# Substitutions in an antibody Fv against an *Erwinia aphidicola* pilus chaperone

The starting design is an antibody Fv modelled against the fimbria/pilus periplasmic chaperone of *Erwinia aphidicola*, with its loops resting on a short helix and the strands and loops nearby. All structures and binding effects described here come from computational prediction, not from experiment.

Target sequence: MKHALRITLSSAIVAMLAAPLPARAALALQQTRVIFNGDGTSASLLVNNQNSTAPYLAQGWIEDEAGKKVRRPLLVLPPLQRIEPGASSQVKILALPDVNLLRQDRETLFYLNLREIPPRNGRPNTFNIALQNRIKLFYRPAALKAPLGELASPWLSQLTLEKRGDGWRIS

Starting design: VH: EVQLQQSGTVLARPGASVKMSCEASGYTYKNDLAHWLKKRPGQGLEWIGTIQFSNGATSYNQRFKGKAKLTAVTSTSTAYMELSSLTNEDSAVYYCTRGADDDDPTWSFAYWGQGTTLTVSS VL: DIQMTQTTSSLSASLGDRVTISCRASQDIYKFLTWYQQKPDGTVKLLIYYYNNLQSGVPSRFSGSGSGTDYSLTISNLEQEDVANYFCQQTLRVPLTFGGGTKLEIK

Backbone model:
Amino acid sequence: MKHALRITLSSAIVAMLAAPLPARAALALQQTRVIFNGDGTSASLLVNNQNSTAPYLAQGWIEDEAGKKVRRPLLVLPPLQRIEPGASSQVKILALPDVNLLRQDRETLFYLNLREIPPRNGRPNTFNIALQNRIKLFYRPAALKAPLGELASPWLSQLTLEKRGDGWRIS
Amino acid sequence: EVQLQQSGTVLARPGASVKMSCEASGYTYKNDLAHWLKKRPGQGLEWIGTIQFSNGATSYNQRFKGKAKLTAVTSTSTAYMELSSLTNEDSAVYYCTRGADDDDPTWSFAYWGQGTTLTVSS
Amino acid sequence: DIQMTQTTSSLSASLGDRVTISCRASQDIYKFLTWYQQKPDGTVKLLIYYYNNLQSGVPSRFSGSGSGTDYSLTISNLEQEDVANYFCQQTLRVPLTFGGGTKLEIK
Repeated sequence: MKHALRITLSSAIVAMLAAPLPARAALALQQTRVIFNGDGTSASLLVNNQNSTAPYLAQGWIEDEAGKKVRRPLLVLPPLQRIEPGASSQVKILALPDVNLLRQDRETLFYLNLREIPPRNGRPNTFNIALQNRIKLFYRPAALKAPLGELASPWLSQLTLEKRGDGWRIS
Repeated sequence: EVQLQQSGTVLARPGASVKMSCEASGYTYKNDLAHWLKKRPGQGLEWIGTIQFSNGATSYNQRFKGKAKLTAVTSTSTAYMELSSLTNEDSAVYYCTRGADDDDPTWSFAYWGQGTTLTVSS
Repeated sequence: DIQMTQTTSSLSASLGDRVTISCRASQDIYKFLTWYQQKPDGTVKLLIYYYNNLQSGVPSRFSGSGSGTDYSLTISNLEQEDVANYFCQQTLRVPLTFGGGTKLEIK
């Protein structure tokens, strides 16, 4: 007992350092951020259940920039779904008509949340942790025809070269 | 009780402009969107556009851009629609509508005005 | 644009009958469908929103169903006051679009 407790304290220090890493979320997203293109009706994300033996529920919702839970102008469907062991499923983000009332000259920031809910009679481990992913979700209006990567091209095409003496002038 | 009172019947000549109104009364609700619809005989309803009272933001059906202009006055709870360059195709009944007073309102029209009839004739 | 189609333009039925009015969308509308009643005097009343939710003050003999592209309004136990034009609306994306309506008459 005392011998196991002393080993457990040394192992508990190592185990406490290892235990704060309860490893892998069962539900994994493929992206760290989402761009919703405003010329479309929906965006889809894949969610993979990395647990090979247990099903998990995926709970999804959206927050505005201030962190308030919202159901408009973007909506997660389904808000709750079961994902079988080792399976992948889609989470859809739908644009509701309210997106047309947002400013159309800039992107609008939201947050997509995905919480995993473990099975009630889960496997024998000491902790049941409901992990939550929160990633940035940008609504990009259709009127923004040049993504950031393309913005340099339109800017460069506006430049003019003038011959001046032996050199060139950019304007 | 919530009521939407629209302005009266309009007779107009081609090329003119008309401005119609929709005044809301009995409101204590949080939904600040107003919508405009067009109904011609033998045709389905058409959505013209939507205006948000708090900030003046608008969304228009592409078919009505340049034809319709939506404005709103928050202090009187009145939405306005101006139709310009009138033609015979603009002869219709025009409705204003508003959604339910919910924290999560839909674009389902819980309240309807009585309609404004516009006749364009030479 | 999402097109909304009501193929039946008129129906005749008897008092006490059960009738079903159909509405089809040209693409999935994710249950964002609303039903309206327009009485002969021109007044319009919201009946059902988000495919099957009854608006406050609407009699329980009205019900909605459907998914995807296909939706229905059912009126059980028809009453004389149900003589009206019934039309659907998709509320998913602009431009908001409406079915052509189904006029219900009682024999």

Numbering runs sequentially along each chain. VH covers the target's helix: VH Leu33 and Ala57 lie against target Leu101, and VH Ser59 against target Asn100. VH Trp107 spans target Pro97, Asp98 and Leu101 and hydrogen-bonds to the aspartate.

Alongside, VL Tyr30 meets target Leu94, VL Phe32 covers target Leu75 and Leu96, and VL Val94 touches target Pro97. VL Leu92 and Arg93 both contact target Thr41. Each variant is compared with its parent, the best design up to that point.

## Leucine in place of VL Arg93

With leucine in place of VL Arg93, in CDR-L3, predicted affinity decreases sharply. The arginine both rests against and hydrogen-bonds to Thr41 in a target loop. A leucine side chain cannot make that bond, which may be part of the cost, but the variant has no reliable pose to inspect. Arginine stays.

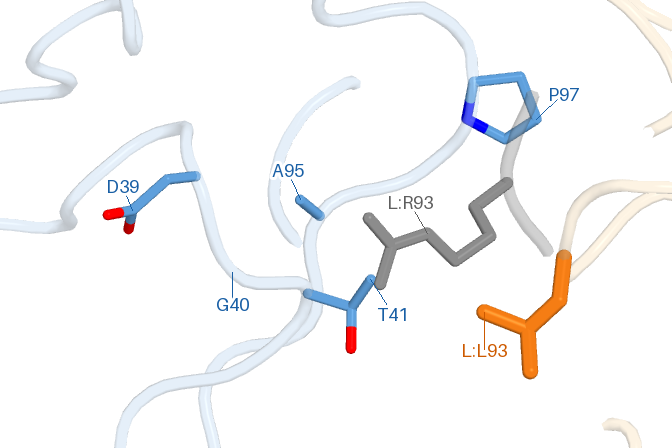
Leucine (orange) in place of VL Arg93 (gray), with target residues including Thr41, Ala95 and Pro97 in blue. Dashes in these pictures mark polar contacts in a single prediction; the text counts only contacts that most of the models share.

## Tyrosine in place of VH Ser59

Tyrosine in place of VH Ser59, in CDR-H2, is predicted to be very harmful. The small serine sits against Asn100 on the target's helix, whereas the tyrosine variant cannot be placed with confidence. There may be too little room for an aromatic ring, and the substitution is dropped.

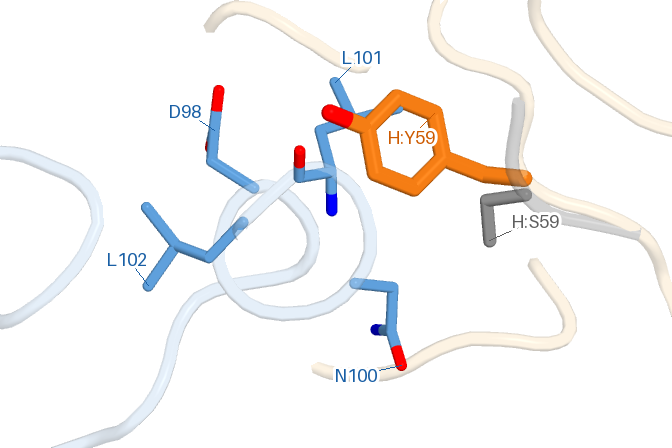
Tyrosine in place of VH Ser59, laid onto the parent's pose beside target Asp98, Asn100, Leu101 and Leu102.

## Isoleucine in place of VL Tyr30

With isoleucine in place of VL Tyr30, in CDR-L1, computed binding goes up. Both side chains lie against Leu94 on a target strand, so the partner is unchanged. A compact, branched hydrocarbon plausibly fits that leucine better than a flat ring with a polar tip. This variant becomes the parent.

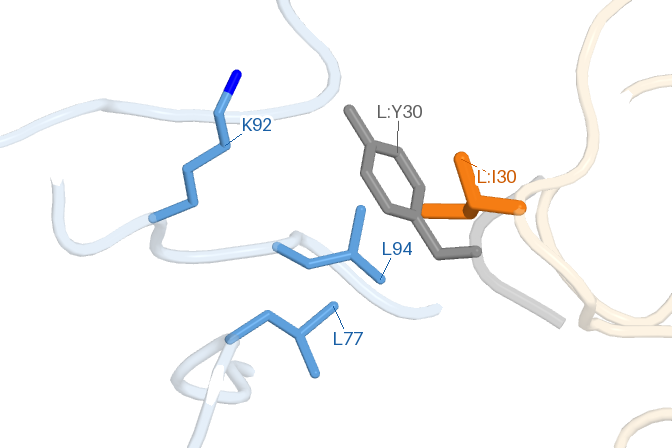
Isoleucine in place of VL Tyr30, with target Leu77, Lys92 and Leu94.

## Leucine in place of VH Gly99

Leucine in place of VH Gly99, at the start of CDR-H3, scores above the parent. Glycine makes no consistent contact with the target, and leucine only grazes target Arg72.

More happens elsewhere. VH Asp101 gains a backbone hydrogen bond with target Arg72, and VH Asp103 bonds to the backbone of target Arg71. Target Leu101 gains contact with VH Ser59 and loses it with VH Trp107. Glycine allows a backbone unusual freedom, so a bulky leucine may help by supporting the loop in a suitable shape. Leu99 is carried forward with VL Ile30.

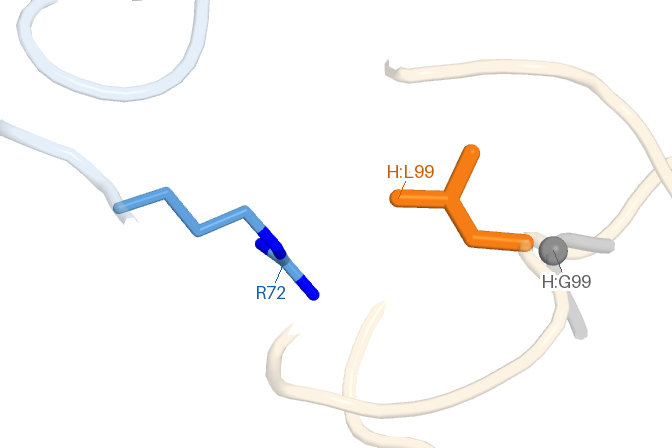
Leucine in place of VH Gly99, with target Arg72.

## Aspartate in place of VH Pro105

Aspartate in place of VH Pro105, in CDR-H3, scores far below the parent. Proline lies against target Arg71, and without it the prediction finds no dependable arrangement of the complex. An acid near an arginine might look attractive, but proline offers a nonpolar ring and a restrained backbone, and these probably matter more here. The parent is kept.

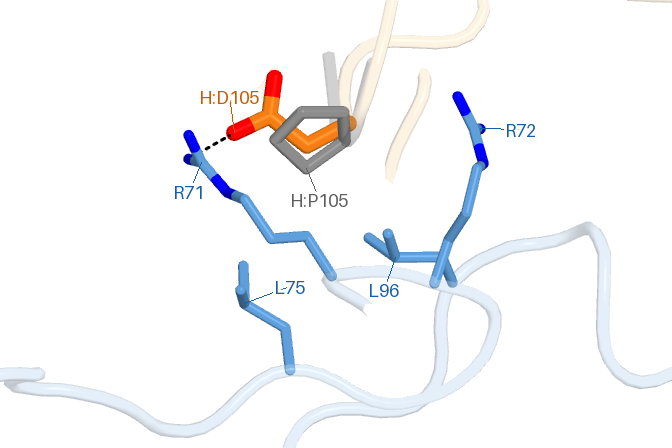
Aspartate in place of VH Pro105, with target Arg71, Arg72, Leu75 and Leu96.

## Serine in place of VL Arg93

With serine in place of VL Arg93, computed binding goes down steeply. In this parent the arginine presses against target Thr41, while serine only brushes target Thr41 and Pro97. The backbone hydrogen bond between VH Asp101 and target Arg72 also disappears. Serine is polar but seems too short to fill the position, and it is not adopted.

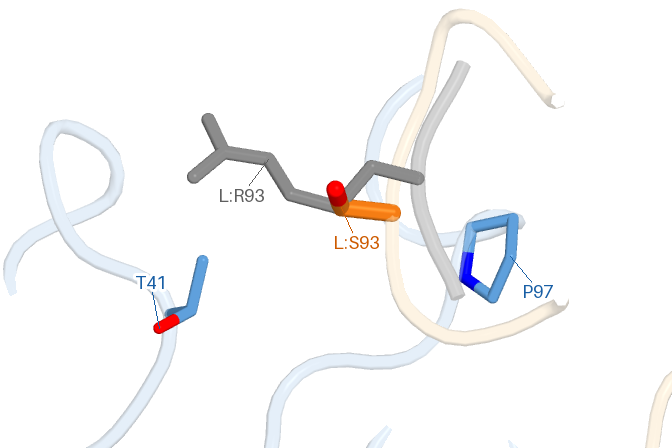
Serine in place of VL Arg93, with target Thr41 and Pro97.

## Lysine in place of VL Arg93

Lysine in place of VL Arg93 is predicted to be harmful, though less so than leucine or serine. It keeps the contact with target Thr41 and hydrogen-bonds to it, but the Fv shifts and VH Asp101 loses its backbone bond with target Arg72.

Together these variants suggest that a long, positively charged side chain suits the site, with arginine's broad guanidinium group fitting better than lysine's amine. Arg93 remains.

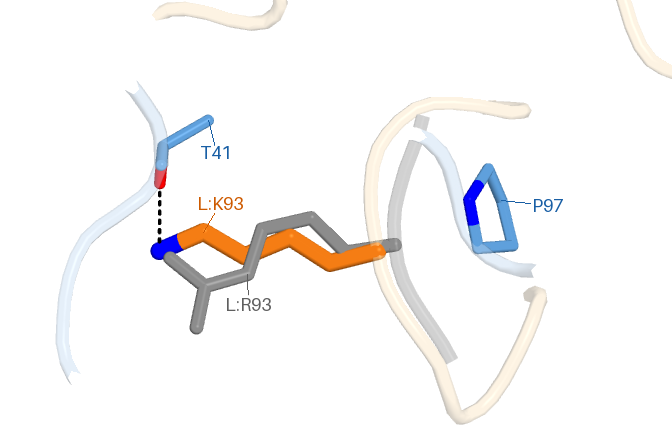
Lysine in place of VL Arg93, with target Thr41 and Pro97.

## Serine in place of VL Ile30

When serine stands in place of VL Ile30, predicted affinity decreases greatly. Isoleucine's contact with target Leu94 is lost, and serine finds no lasting partner. Across the interface, VH Asp104 loses a backbone hydrogen bond with target Arg72, and VH Trp107 loses its bond to target Asp98. Nonpolar bulk at this position may therefore help seat the whole Fv. Isoleucine is retained.

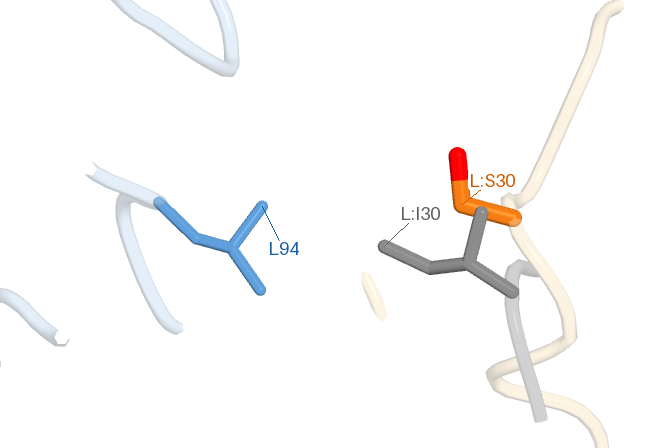
Serine in place of VL Ile30, with target Leu94.

## Glycine in place of VH Ser59

Glycine in place of VH Ser59 scores far below the parent. Serine now rests on target Leu101, whereas glycine only skims target Asn100 and Leu101. New contacts form between VH Thr50 and target Leu101, and between VL Val94 and target Asn100.

In CDR-H3, VH Asp103 moves its salt bridge from target Arg71 to Arg72 and loses its bond to the Arg71 backbone. VH Asp101 also loses its backbone bond with target Arg72. Read beside the tyrosine result, this suggests that the position needs a side chain, but a small one. Serine stays.

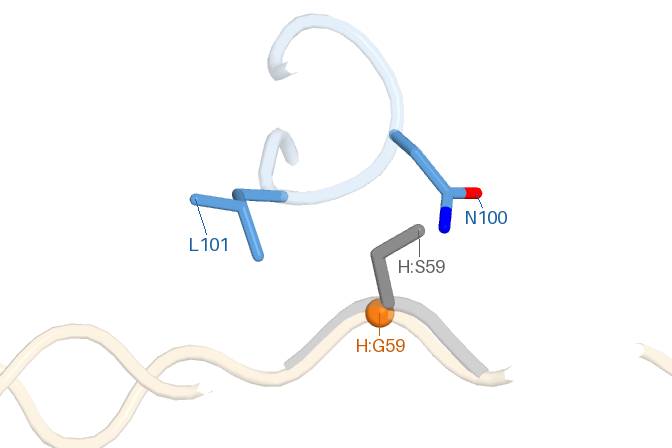
Glycine in place of VH Ser59, with the parent laid onto the new pose beside target Asn100 and Leu101.

## Threonine in place of VH Leu99

Threonine in place of VH Leu99 is predicted to be strongly harmful. Leucine's faint contact with target Arg72 vanishes, which hardly explains so large an effect. Since both glycine and threonine fare worse than leucine, simply having a side chain is not enough, and leucine's size and nonpolar character may be what supports the loop. Leucine is kept.

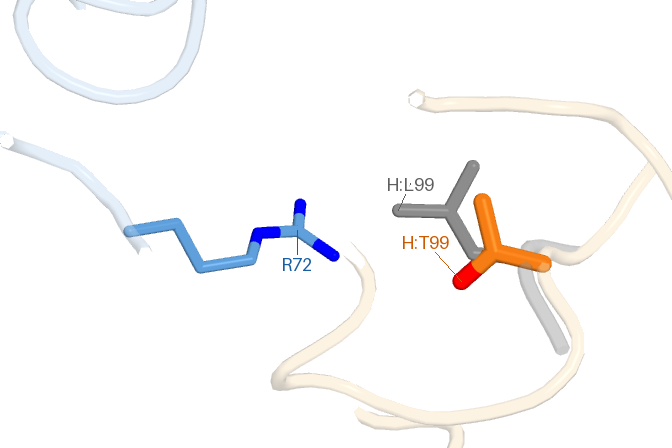
Threonine in place of VH Leu99, with target Arg72.

## Asparagine in place of VH Asp101

With asparagine in place of VH Asp101, in CDR-H3, predicted affinity increases. The backbone hydrogen bond with target Arg72 persists, and salt bridges appear elsewhere: VH Asp32 pairs with target Arg72, and VH Asp102 with target Lys68.

Asparagine keeps roughly the shape of aspartate without its charge. The parent has an unbroken run of aspartates from VH 101 to 104, so removing one charge may ease repulsion and let nearby acids turn toward the target's basic loop. This variant is the new parent.

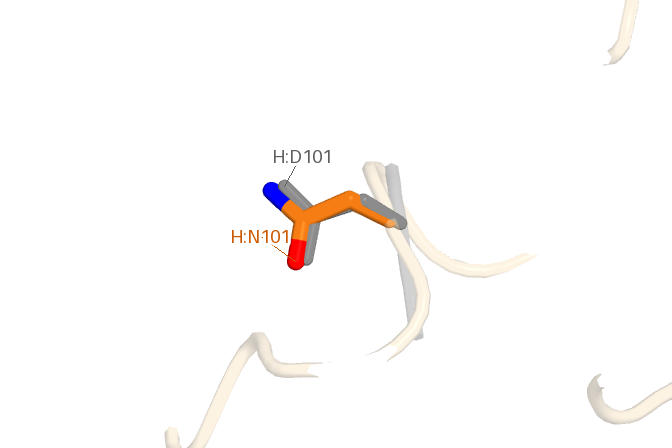
Asparagine in place of VH Asp101, with no target residue close enough to be drawn.

## Aspartate in place of VH Thr50

Aspartate in place of VH Thr50, in CDR-H2, sends computed binding far down. Threonine makes only glancing contact with target Leu101, and the variant yields no trustworthy pose. A likely reason is that a carboxylate beside this leucine would give up water without gaining a charged partner. The substitution is discarded.

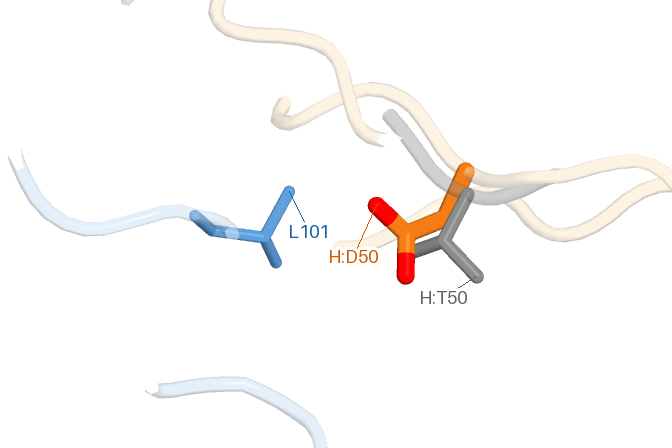
Aspartate in place of VH Thr50, laid onto the parent's pose beside target Leu101.

## Glycine in place of VL Phe32

With glycine in place of VL Phe32, in CDR-L1, predicted affinity decreases by a wide margin. In the current parent the ring lies across target Leu94 and Leu96. Glycine removes that hydrophobic surface entirely, which probably explains why the Fv's placement becomes uncertain. Phenylalanine remains.

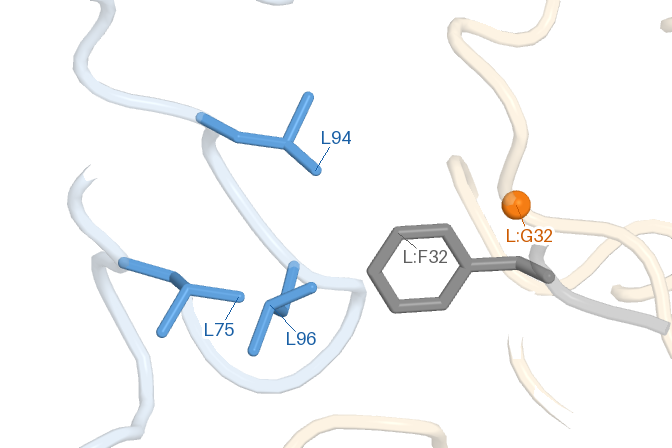
Glycine in place of VL Phe32, with target Leu75, Leu94 and Leu96.

## Lysine in place of VL Phe32

Lysine in place of VL Phe32 is predicted to be severely harmful. It makes no stable contact where the ring covered target Leu94 and Leu96, and the Fv moves. The salt bridges from VH Asp32 to target Arg72 and from VH Asp102 to target Lys68 break, and VH Asp103 leaves target Val70. A flexible, charged chain appears to be a poor stand-in for a ring among leucines, and the parent is unchanged.

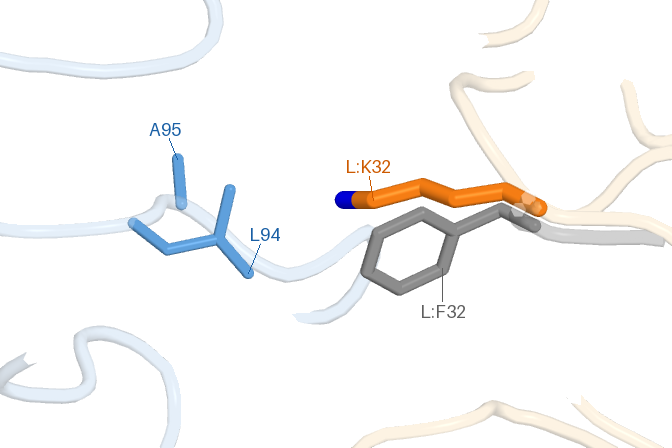
Lysine in place of VL Phe32, with the parent laid onto the new pose beside target Leu94 and Ala95.

## Leucine in place of VH Pro105

Leucine in place of VH Pro105 scores below the parent. It keeps the contact with target Arg71 but exchanges target Leu75 for Leu96. Along the helix, VH Ser59 moves from target Leu101 to Asn100, VH Trp107 regains target Leu101, and VL Val94 reaches target Asn100.

The salt bridges made by VH Asp32 and Asp102 are lost. Leucine costs less than aspartate does here, which suggests that nonpolar surface helps, while proline's rigidity may also position the surrounding acids. Proline stays.

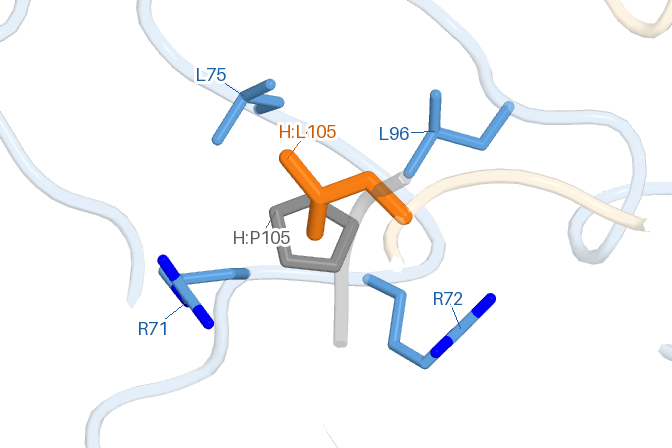
Leucine in place of VH Pro105, with target Arg71, Arg72, Leu75 and Leu96.

## Arginine in place of VH Asp104

Arginine in place of VH Asp104, in CDR-H3, is predicted to be harmless, scoring about level with the parent. Either residue makes a backbone hydrogen bond with target Arg72, which may be why reversing the charge is tolerated.

VH Trp107 gains contact with target Leu101, while VH Asp32 and Asp102 lose their salt bridges and the latter also loses its backbone bond with target Arg72. The contacts do not explain why these losses cost so little. With no clear gain, the substitution is not carried forward.

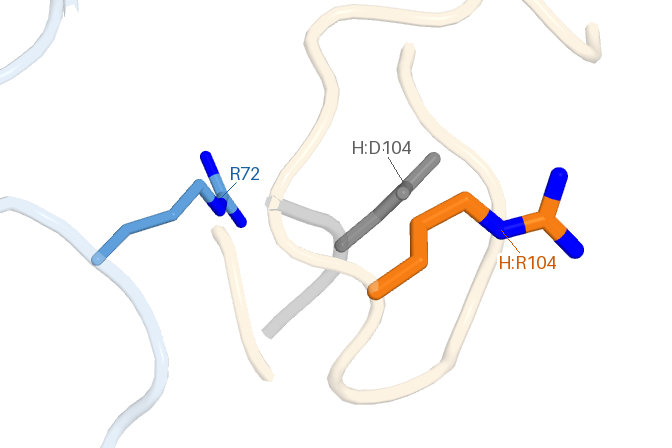
Arginine in place of VH Asp104, with target Arg72.

## The final design

The best design carries isoleucine in place of VL Tyr30, leucine in place of VH Gly99 and asparagine in place of VH Asp101. It scores far above the starting design, and its interface is predicted with confidence.

Final design: VH: EVQLQQSGTVLARPGASVKMSCEASGYTYKNDLAHWLKKRPGQGLEWIGTIQFSNGATSYNQRFKGKAKLTAVTSTSTAYMELSSLTNEDSAVYYCTRLANDDDPTWSFAYWGQGTTLTVSS VL: DIQMTQTTSSLSASLGDRVTISCRASQDIIKFLTWYQQKPDGTVKLLIYYYNNLQSGVPSRFSGSGSGTDYSLTISNLEQEDVANYFCQQTLRVPLTFGGGTKLEIK

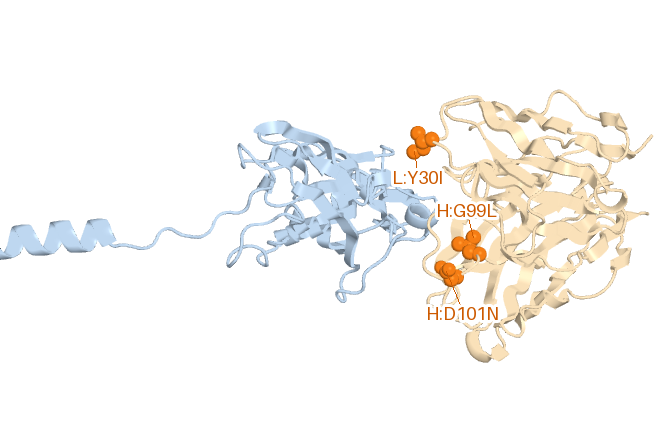
The whole final complex, with the target in pale blue, the Fv in pale orange and the side chains that differ from the start as orange spheres.

## What this target wants from a binder

The predictions favor nonpolar cover for target Leu94 and Leu96, supplied by a branched aliphatic residue at VL 30, an aromatic ring at VL 32 and leucine at VL 92. Beside target Thr41, they prefer arginine at VL 93 even to lysine.

On the helix, the favored arrangement puts VH Trp107 against target Pro97 and Asp98, with VL Val94 and Leu96 also meeting that proline. VH Leu33, Ala57 and a small serine at VH 59 surround target Leu101.

For target Lys68, Arg71 and Arg72, the best-scoring design combines backbone hydrogen bonds with acids at VH 32, 102 and 103. Loop shape seems to count alongside charge, since the predictions favor leucine at VH 99, neutral asparagine at VH 101 and proline at VH 105, while VH 104 accepts either aspartate or arginine.

They disfavor charged side chains beside the target's leucines, shrinking the hydrophobic residues at VL 30 and 32, either a large ring or no side chain at VH 59, and replacing the CDR-H3 proline.